Interviewer: The target is an Lrp/AsnC family transcriptional regulator: MQSGNDSRMRAFILVHARPGKASGLAEQIRKIRGITAADAVTGDYDIIAVCEVADVKALGDLILDGLHRVEGIDKTSTCIVVG

The starting binder is a nanobody: EVQLVESGGGLVQPGGSLTLSCAASGFISSLSALAWYRQAPGKKRELVAGISSDGSTKYMDSVKGRFTISRDNAKNSVYLQMNSLRAEDTAVYYCAAWAPEEYRPGIYDYYWGQGTLVTVSS

The predicted pose of the binder on its target:
């Protein structure tokens, strides 16, 4: 891929599912425009998703307009890639 | 920790108006994106209106021209002005925020209010 000092932003989205709601959630998250991967994981979170968007505004739009539409998501924490 | 509290819901006749308010306690910055969602009984939650960190707004099609989202940074508040209300606008309305953490601003969390009921009925 062409060099990444450009306008592209990558972030990891750490997802807590509501109790009993994790099944099939990663598959639903993968369908959101801008999500490049989503996997159910072990540990403190239920799913880690990867997204690629133009900037912080687009990331916020993806979270509020995309991710919040998915049934079963309790909380998210978004970690923006810096290196 | 950010907490969001909605208010302003109530019973209103078709064609009427309401203003919903959402007060945030805790850290909210100009980098935050704010939104109103609604959920009617037996239906999925839907995004009603959003205001991005750069101030741009978006609305679901059925409320365009009738609803206006705004924010007051001095009061840590977001508002939804609802005009020309219809029966199908009946729902619990929820405030949400996507905001950077105060001490780790490269990390963004989202927060969700408890909701306020709007009933549009003659």
């Amino acid at each position: 891929m062409q060099s990444g000092n450009d306008s592209r932003m990558r972030a990891f989205i750490l997802v807590h599912a509501r109790p009993g709601k994790a099944s099939g959630l990663a598959e639903q998250i993968r369908k959101i425009r801008g999500i490049t991967a989503a996997d159910a994981v072990t540990g403190d979170y239920d799913i880690i998703a990867v997204c690629e968007v133009a900037d912080v505004k687009a990331l916020g739009d993806l979270i509020l307009d995309g991710l919040h539409r998915v049934e079963g998501i309790d909380k998210t924490s978004t970690c923006i890639v810096v290196g | 920790e950010v907490q969001l509290v909605e208010s302003g819901g109530g019973l209103v006749q078709p064609g009427g108006s309401l203003t919903l308010s959402c007060a945030a306690s805790g850290f909210i910055s100009s980098l935050s994106a704010l939104a109103w969602y609604r959920q009617a009984p037996g239906k999925k939650r839907e995004l009603v209106a959003g205001i991005s960190s750069d101030g741009s707004t978006k609305y679901m099609d059925s409320v365009k021209g009738r609803f206006t989202i705004s924010r007051d940074n001095a009061k840590n508040s977001v508002y939804l002005q609802m005009n020309s209300l219809r029966a199908e606008d009946t729902a619990v309305y929820y405030c949400a925020a996507w905001a950077p953490e105060e001490y780790r601003p490269g990390i963004y969390d989202y927060y969700w209010g408890q909701g306020t009921l709007v009933t549009v009925s003659s």

Where do they meet?

Designer: On a helical stretch of the target, from Val56 to Arg69, and a strand from Asp74 to Ile80. All structures and binding outcomes here are computed predictions, not measurements. Numbering runs sequentially along each chain, without an antibody scheme. Each design builds on the best so far, called the parent.

Interviewer: Characterise tyrosine 108 to glycine with aspartate 109 to asparagine, in the binder's CDR3.

Designer: Tyr108 rests against target Val56 and Ile80 and pairs backbones with target Thr78, while Asp109 hydrogen-bonds to target Ser77. Predicted binding is greatly impaired, with no reliable pose. Glycine may strip away packing and loosen the backbone, though either substitution could be responsible.

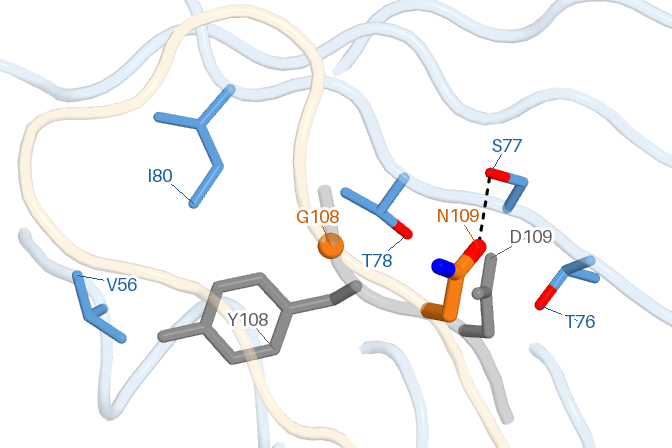
Tyrosine 108 to glycine and aspartate 109 to asparagine, old side chains gray and new orange, with target residues including Val56, Ser77 and Ile80 in blue. Here and below, any dashes link polar atoms that lie close in one sampled model; a bond that most other predictions lack is treated as absent in the text.

Interviewer: Does leucine 34 to isoleucine, with aspartate 54 to glycine, weaken or strengthen binding?

Designer: Leu34 in CDR1 grazes target Leu64, and Asp54 in CDR2 lies against target Lys57. Modelled binding weakens sharply. The binder has no clear placement, perhaps because an acidic neighbour suits that lysine.

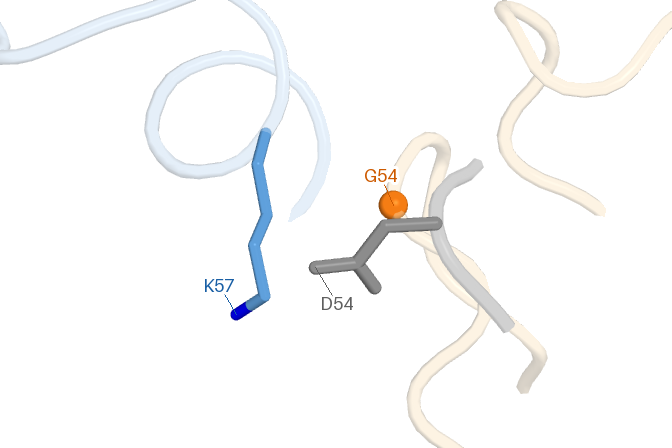
Aspartate 54 to glycine, beside target Lys57.

Interviewer: Does leucine 34 to isoleucine, with glycine 106 to isoleucine, lose or gain affinity?

Designer: Leu34 skims target Leu64, and Gly106 in CDR3 brushes target Thr78 through Ile80. The design loses predicted affinity. Yet Ile106 pairs backbones with target Ile80 and meets target Val82, while Ile34 keeps its light contact. The contacts don't explain the loss.

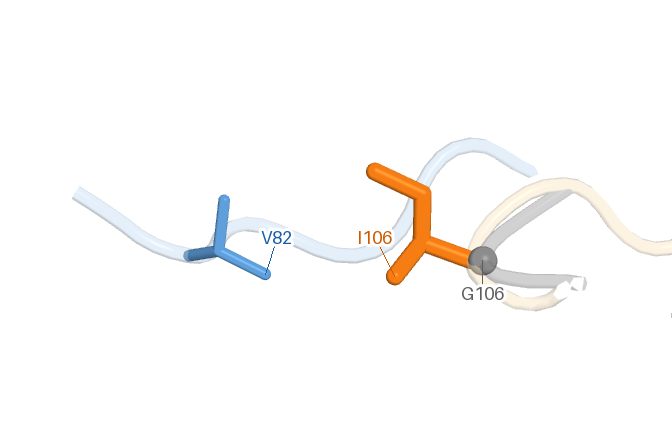
Glycine 106 to isoleucine, near target Val82.

Interviewer: Describe the outcome of lysine 58 to aspartate with tyrosine 108 to glutamine.

Designer: Lys58 in CDR2 forms a salt bridge with target Asp65, and Tyr108 lies along the target strand. Computed binding is severely impaired, and no dependable complex emerges. Charge repulsion and the missing ring are both plausible causes.

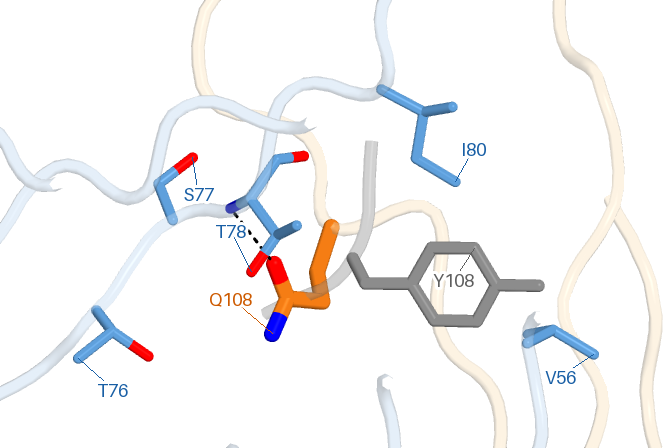
Tyrosine 108 to glutamine, with target Val56, Thr78 and Ile80.

Interviewer: Is binding weaker or stronger with serine 56 to asparagine and aspartate 109 to glutamate?

Designer: Binder Ser56, in CDR2, just reaches target Lys57, and Asp109 bonds to target Ser77. Binding is predicted to be weaker, with an uncertain pose. Glutamate's extra length might misplace the hydrogen bond, but its effect isn't isolated.

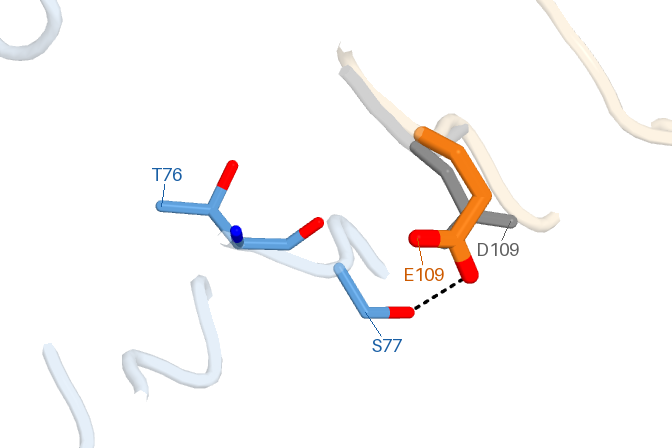
Aspartate 109 to glutamate, by target Thr76 and Ser77.

Interviewer: Is affinity lost or gained with tryptophan 98 to leucine and tyrosine 108 to leucine?

Designer: Trp98 in CDR3 nestles among target Val56, Leu59, Gly60, Ile63 and Leu64 and hydrogen-bonds to target Thr78. Tyr108 covers target Val56 and Ile80. Much predicted affinity is lost, and no convincing pose remains. Leucine is hydrophobic too, but probably cannot replace these broad rings, and its side chain makes no hydrogen bonds.

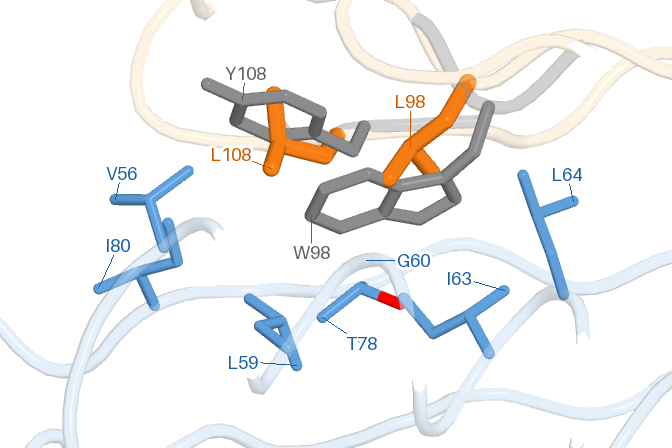
Tryptophan 98 and tyrosine 108 each to leucine, among target Val56, Ile63, Leu64, Thr78 and Ile80.

Interviewer: Characterise serine 52 to glycine with tyrosine 108 to phenylalanine.

Designer: Ser52 in CDR2 leans on target Lys57, and Tyr108 on target Val56 and Ile80. Expected binding is impaired, and the placement is doubtful. Phenylalanine keeps the ring, so the cost may lie in its missing hydroxyl or a more flexible CDR2.

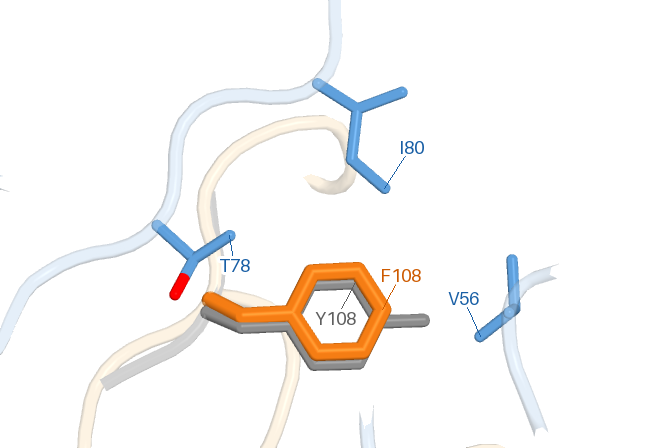
Tyrosine 108 to phenylalanine, with target Val56, Thr78 and Ile80.

Interviewer: Does alanine 33 to methionine weaken or strengthen binding?

Designer: Ala33 in CDR1 lightly touches target Leu64. Predicted binding is about steady, so the parent stays. Met33 settles against target Gly60 and Leu64, and binder Tyr110 reaches target Ile63. However, binder Ser52 and Asp54 lose their packing against target Lys57, and Trp98 its hydrogen bond to target Thr78. Gains and losses seem to cancel.

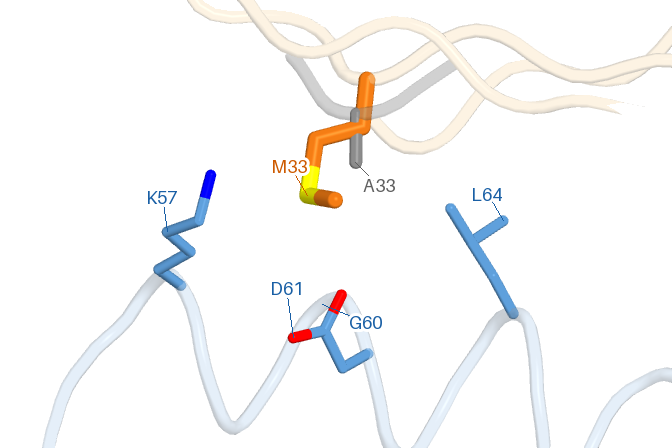
Alanine 33 to methionine, facing target Gly60 and Leu64.

Interviewer: Does leucine 34 to valine, with isoleucine 107 to serine, lose or gain affinity?

Designer: Leu34 grazes target Leu64, and Ile107 in CDR3 skims target Ser77 through Cys79. Computed affinity falls steeply, with no trustworthy pose. Such faint contacts hardly explain that; either residue may support the binder's own shape.

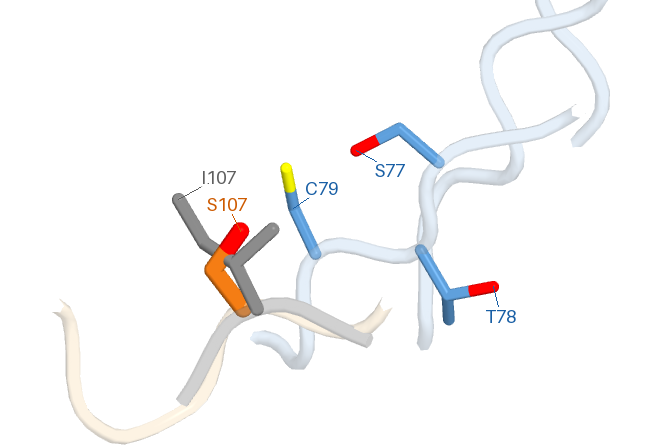
Isoleucine 107 to serine, along target Ser77, Thr78 and Cys79.

Interviewer: Describe the outcome of serine 53 to alanine.

Designer: Ser53 in CDR2 has no lasting contact with the target. Modelled binding is essentially unchanged, and the substitution isn't kept. Alanine makes no consistent contact either, suggesting the hydroxyl contributes little here.

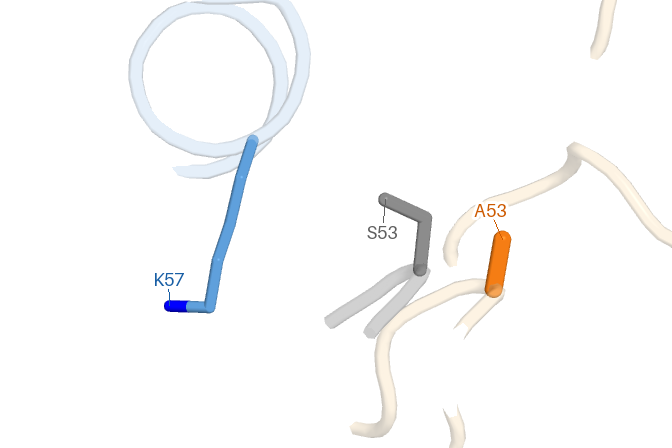
Serine 53 to alanine, with target Lys57.

Interviewer: Is binding weaker or stronger with isoleucine 107 to tryptophan and tyrosine 108 to arginine?

Designer: Ile107 brushes the target strand, and Tyr108 pairs with it. Predicted binding is far weaker, and the pose is unresolved. Tryptophan may crowd the strand, or arginine's charge may sit poorly by the target's hydrophobic Val56 and Ile80.

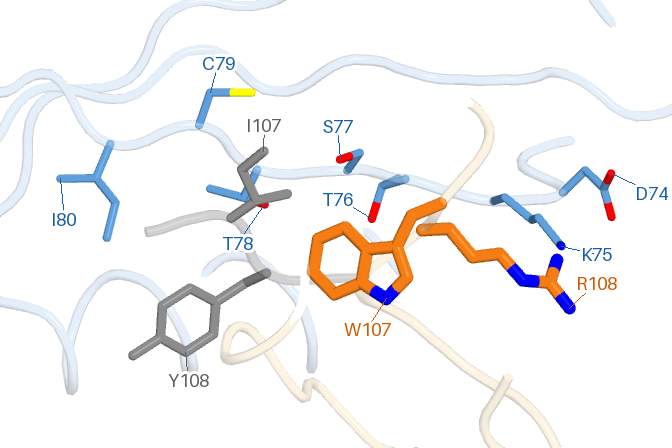
Isoleucine 107 to tryptophan and tyrosine 108 to arginine, overlaid on the parent's pose along target Asp74 through Ile80.

Interviewer: Is affinity lost or gained with alanine 33 to valine and serine 52 to lysine?

Designer: Ala33 just reaches target Leu64, and Ser52 rests on target Lys57. Expected affinity is lost, with no reliable placement. The two lysines could repel, although branched valine might also fit badly.

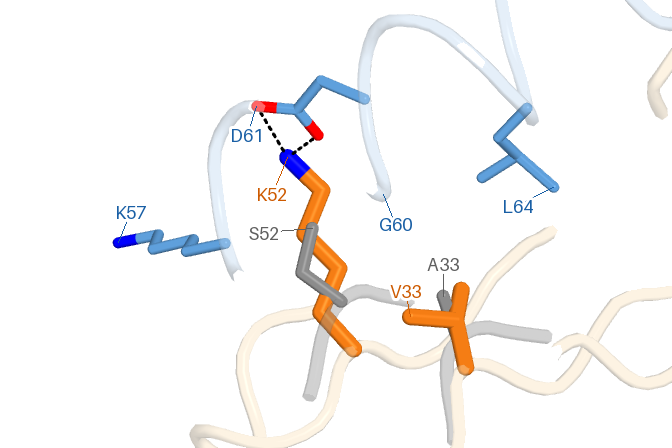
Alanine 33 to valine and serine 52 to lysine, near target Lys57, Asp61 and Leu64.

Interviewer: Characterise lysine 58 to asparagine with glycine 106 to leucine.

Designer: Lys58 makes the salt bridge to target Asp65, and Gly106 skims the target strand. Predicted binding improves, and this becomes the parent. Asn58 gives up the bridge, while Leu106 pairs backbones with target Ile80 and lies against target Val82. The binder's framework Arg45 also bonds to the backbone of target His68. Longer strand pairing may help, but isoleucine makes the same contacts at 106 in a poorer design, so neither substitution earns sole credit.

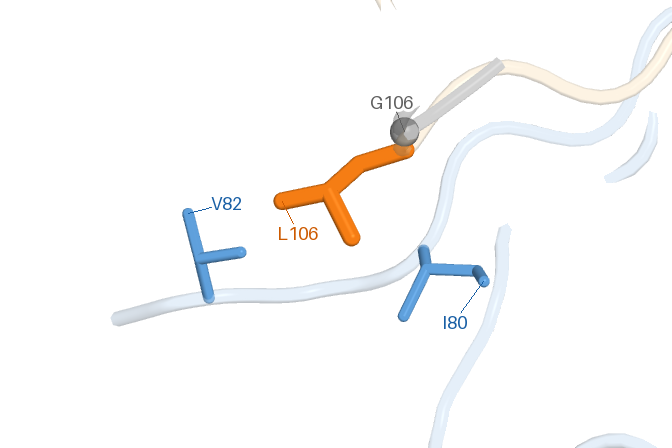
Glycine 106 to leucine, beside target Ile80 and Val82.

Interviewer: Does serine 56 to glutamate, with leucine 106 to tyrosine, weaken or strengthen binding?

Designer: Binder Ser56 grazes target Lys57, and Leu106 engages target Ile80 and Val82. Modelled binding weakens. Glu56 gains a salt bridge to that lysine, and Tyr106 keeps the backbone bond but loses the packing against target Val82. Binder Ala35 also loses its packing with target Leu64, and Arg45 its bond to target His68. These losses apparently outweigh the new charge pair.

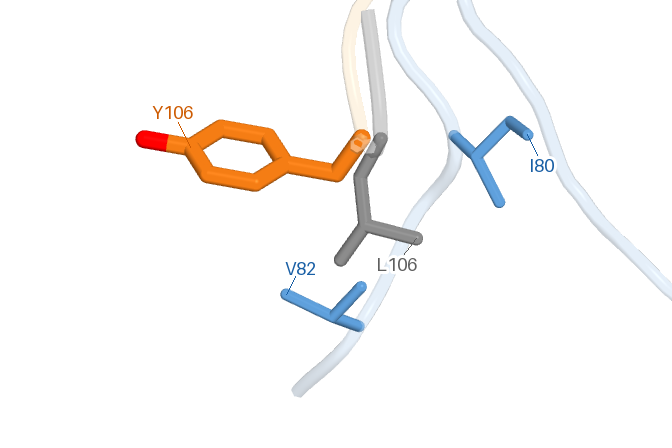
Leucine 106 to tyrosine, beside target Ile80 and Val82.

Interviewer: Does serine 53 to threonine, with aspartate 109 to histidine, lose or gain affinity?

Designer: Ser53 has no regular target partner, and Asp109 bonds to target Ser77. The design gains predicted affinity, and both substitutions carry forward. His109 keeps that bond, Thr53 brushes target Val56 and Lys57, and binder Tyr108 no longer rests on target Val56. These small shifts offer no clear explanation.

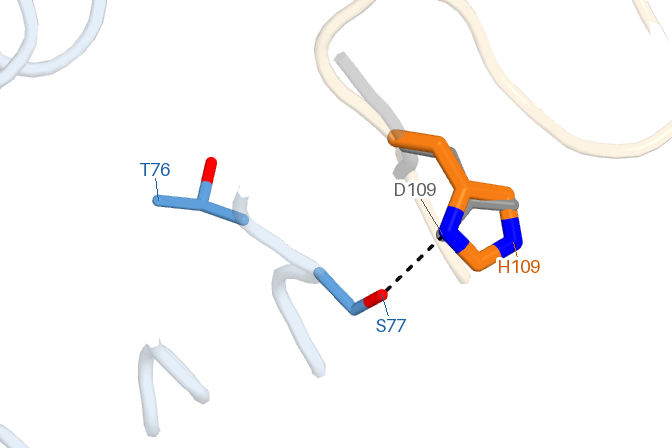
Aspartate 109 to histidine, by target Thr76 and Ser77.

Interviewer: Describe the outcome of tyrosine 110 to threonine.

Designer: Tyr110 in CDR3 lies against target Leu64 and His68 and pairs backbones with target Thr76. Computed binding improves greatly, making this the parent. Thr110 retains the pairing and the His68 packing, and adds hydrogen bonds to target His68 and the backbone of target Thr76. The binder's framework Trp112 now meets that histidine too. A short hydroxyl-bearing side chain probably suits this polar spot between helix and strand better than a bulky ring.

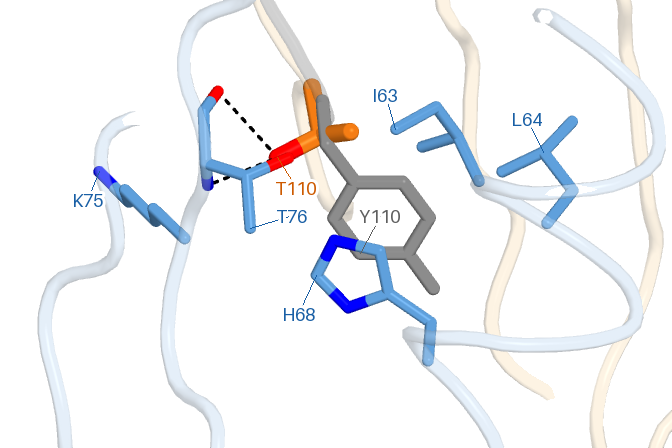
Tyrosine 110 to threonine, among target Leu64, His68 and Thr76.

Interviewer: Does histidine 109 to serine weaken or strengthen binding?

Designer: His109 hydrogen-bonds to target Ser77. Predicted binding weakens, so histidine stays. Ser109 only grazes target Thr76 and Ser77. Binder Leu106 loses its bond and packing with target Ile80, and Trp112 loses a bond to the backbone of target Asp74. Position 109 may therefore help seat the whole segment along the strand.

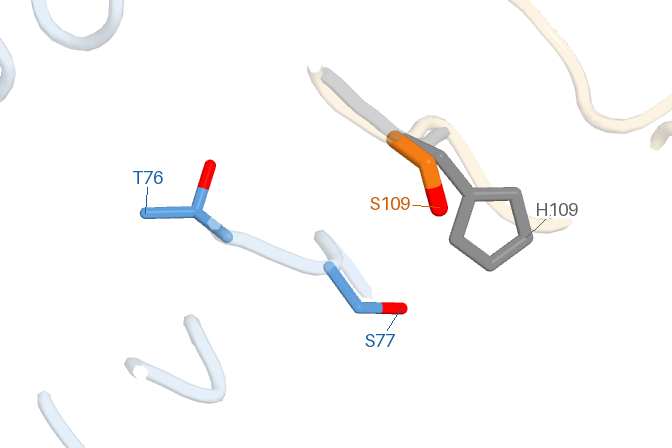
Histidine 109 to serine, by target Thr76 and Ser77.

Interviewer: Which design is best overall?

Designer: The one combining serine 53 to threonine, lysine 58 to asparagine, glycine 106 to leucine, aspartate 109 to histidine and tyrosine 110 to threonine. It is predicted to bind far better than the start, with a confidently modelled interface. Its sequence is: EVQLVESGGGLVQPGGSLTLSCAASGFISSLSALAWYRQAPGKKRELVAGISTDGSTNYMDSVKGRFTISRDNAKNSVYLQMNSLRAEDTAVYYCAAWAPEEYRPLIYHTYWGQGTLVTVSS

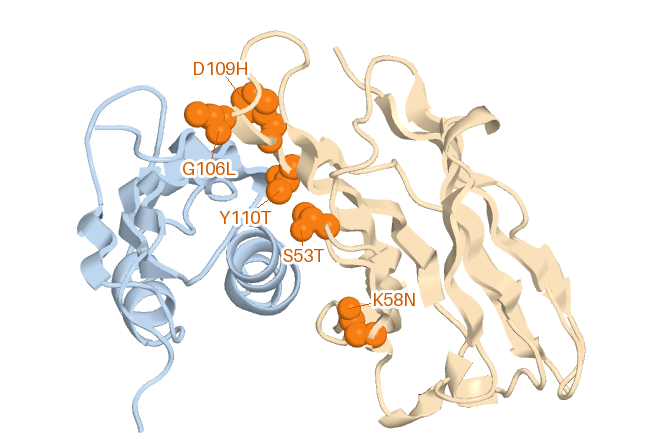
The final complex, with the target pale blue, the binder pale orange and the substituted side chains as orange spheres.

Interviewer: What does this target want from a binder?

Designer: The predictions favor a CDR3 running along the target strand, with binder Leu106, Tyr108 and Thr110 pairing backbones with target Ile80, Thr78 and Thr76 respectively. Binder Trp98 supplies a large aromatic ring against the hydrophobic helix face. Around that core, binder Ser52 and Asp54 meet target Lys57, while framework Tyr37, Arg45, Leu47 and Trp112 hold the target helix from Leu64 to His68.

The clearest preferences are small, polar threonine over tyrosine at binder position 110, and histidine over the shorter serine at 109. Evidence from paired substitutions is less certain, but favors leucine at 106 and keeping Leu34, Trp98, Ile107 and Tyr108. It argues against glycine at 52 or 54, and against placing like charges opposite target Lys57 or Asp65. An extra salt bridge or packing contact brings no assured gain in predicted binding when contacts elsewhere give way.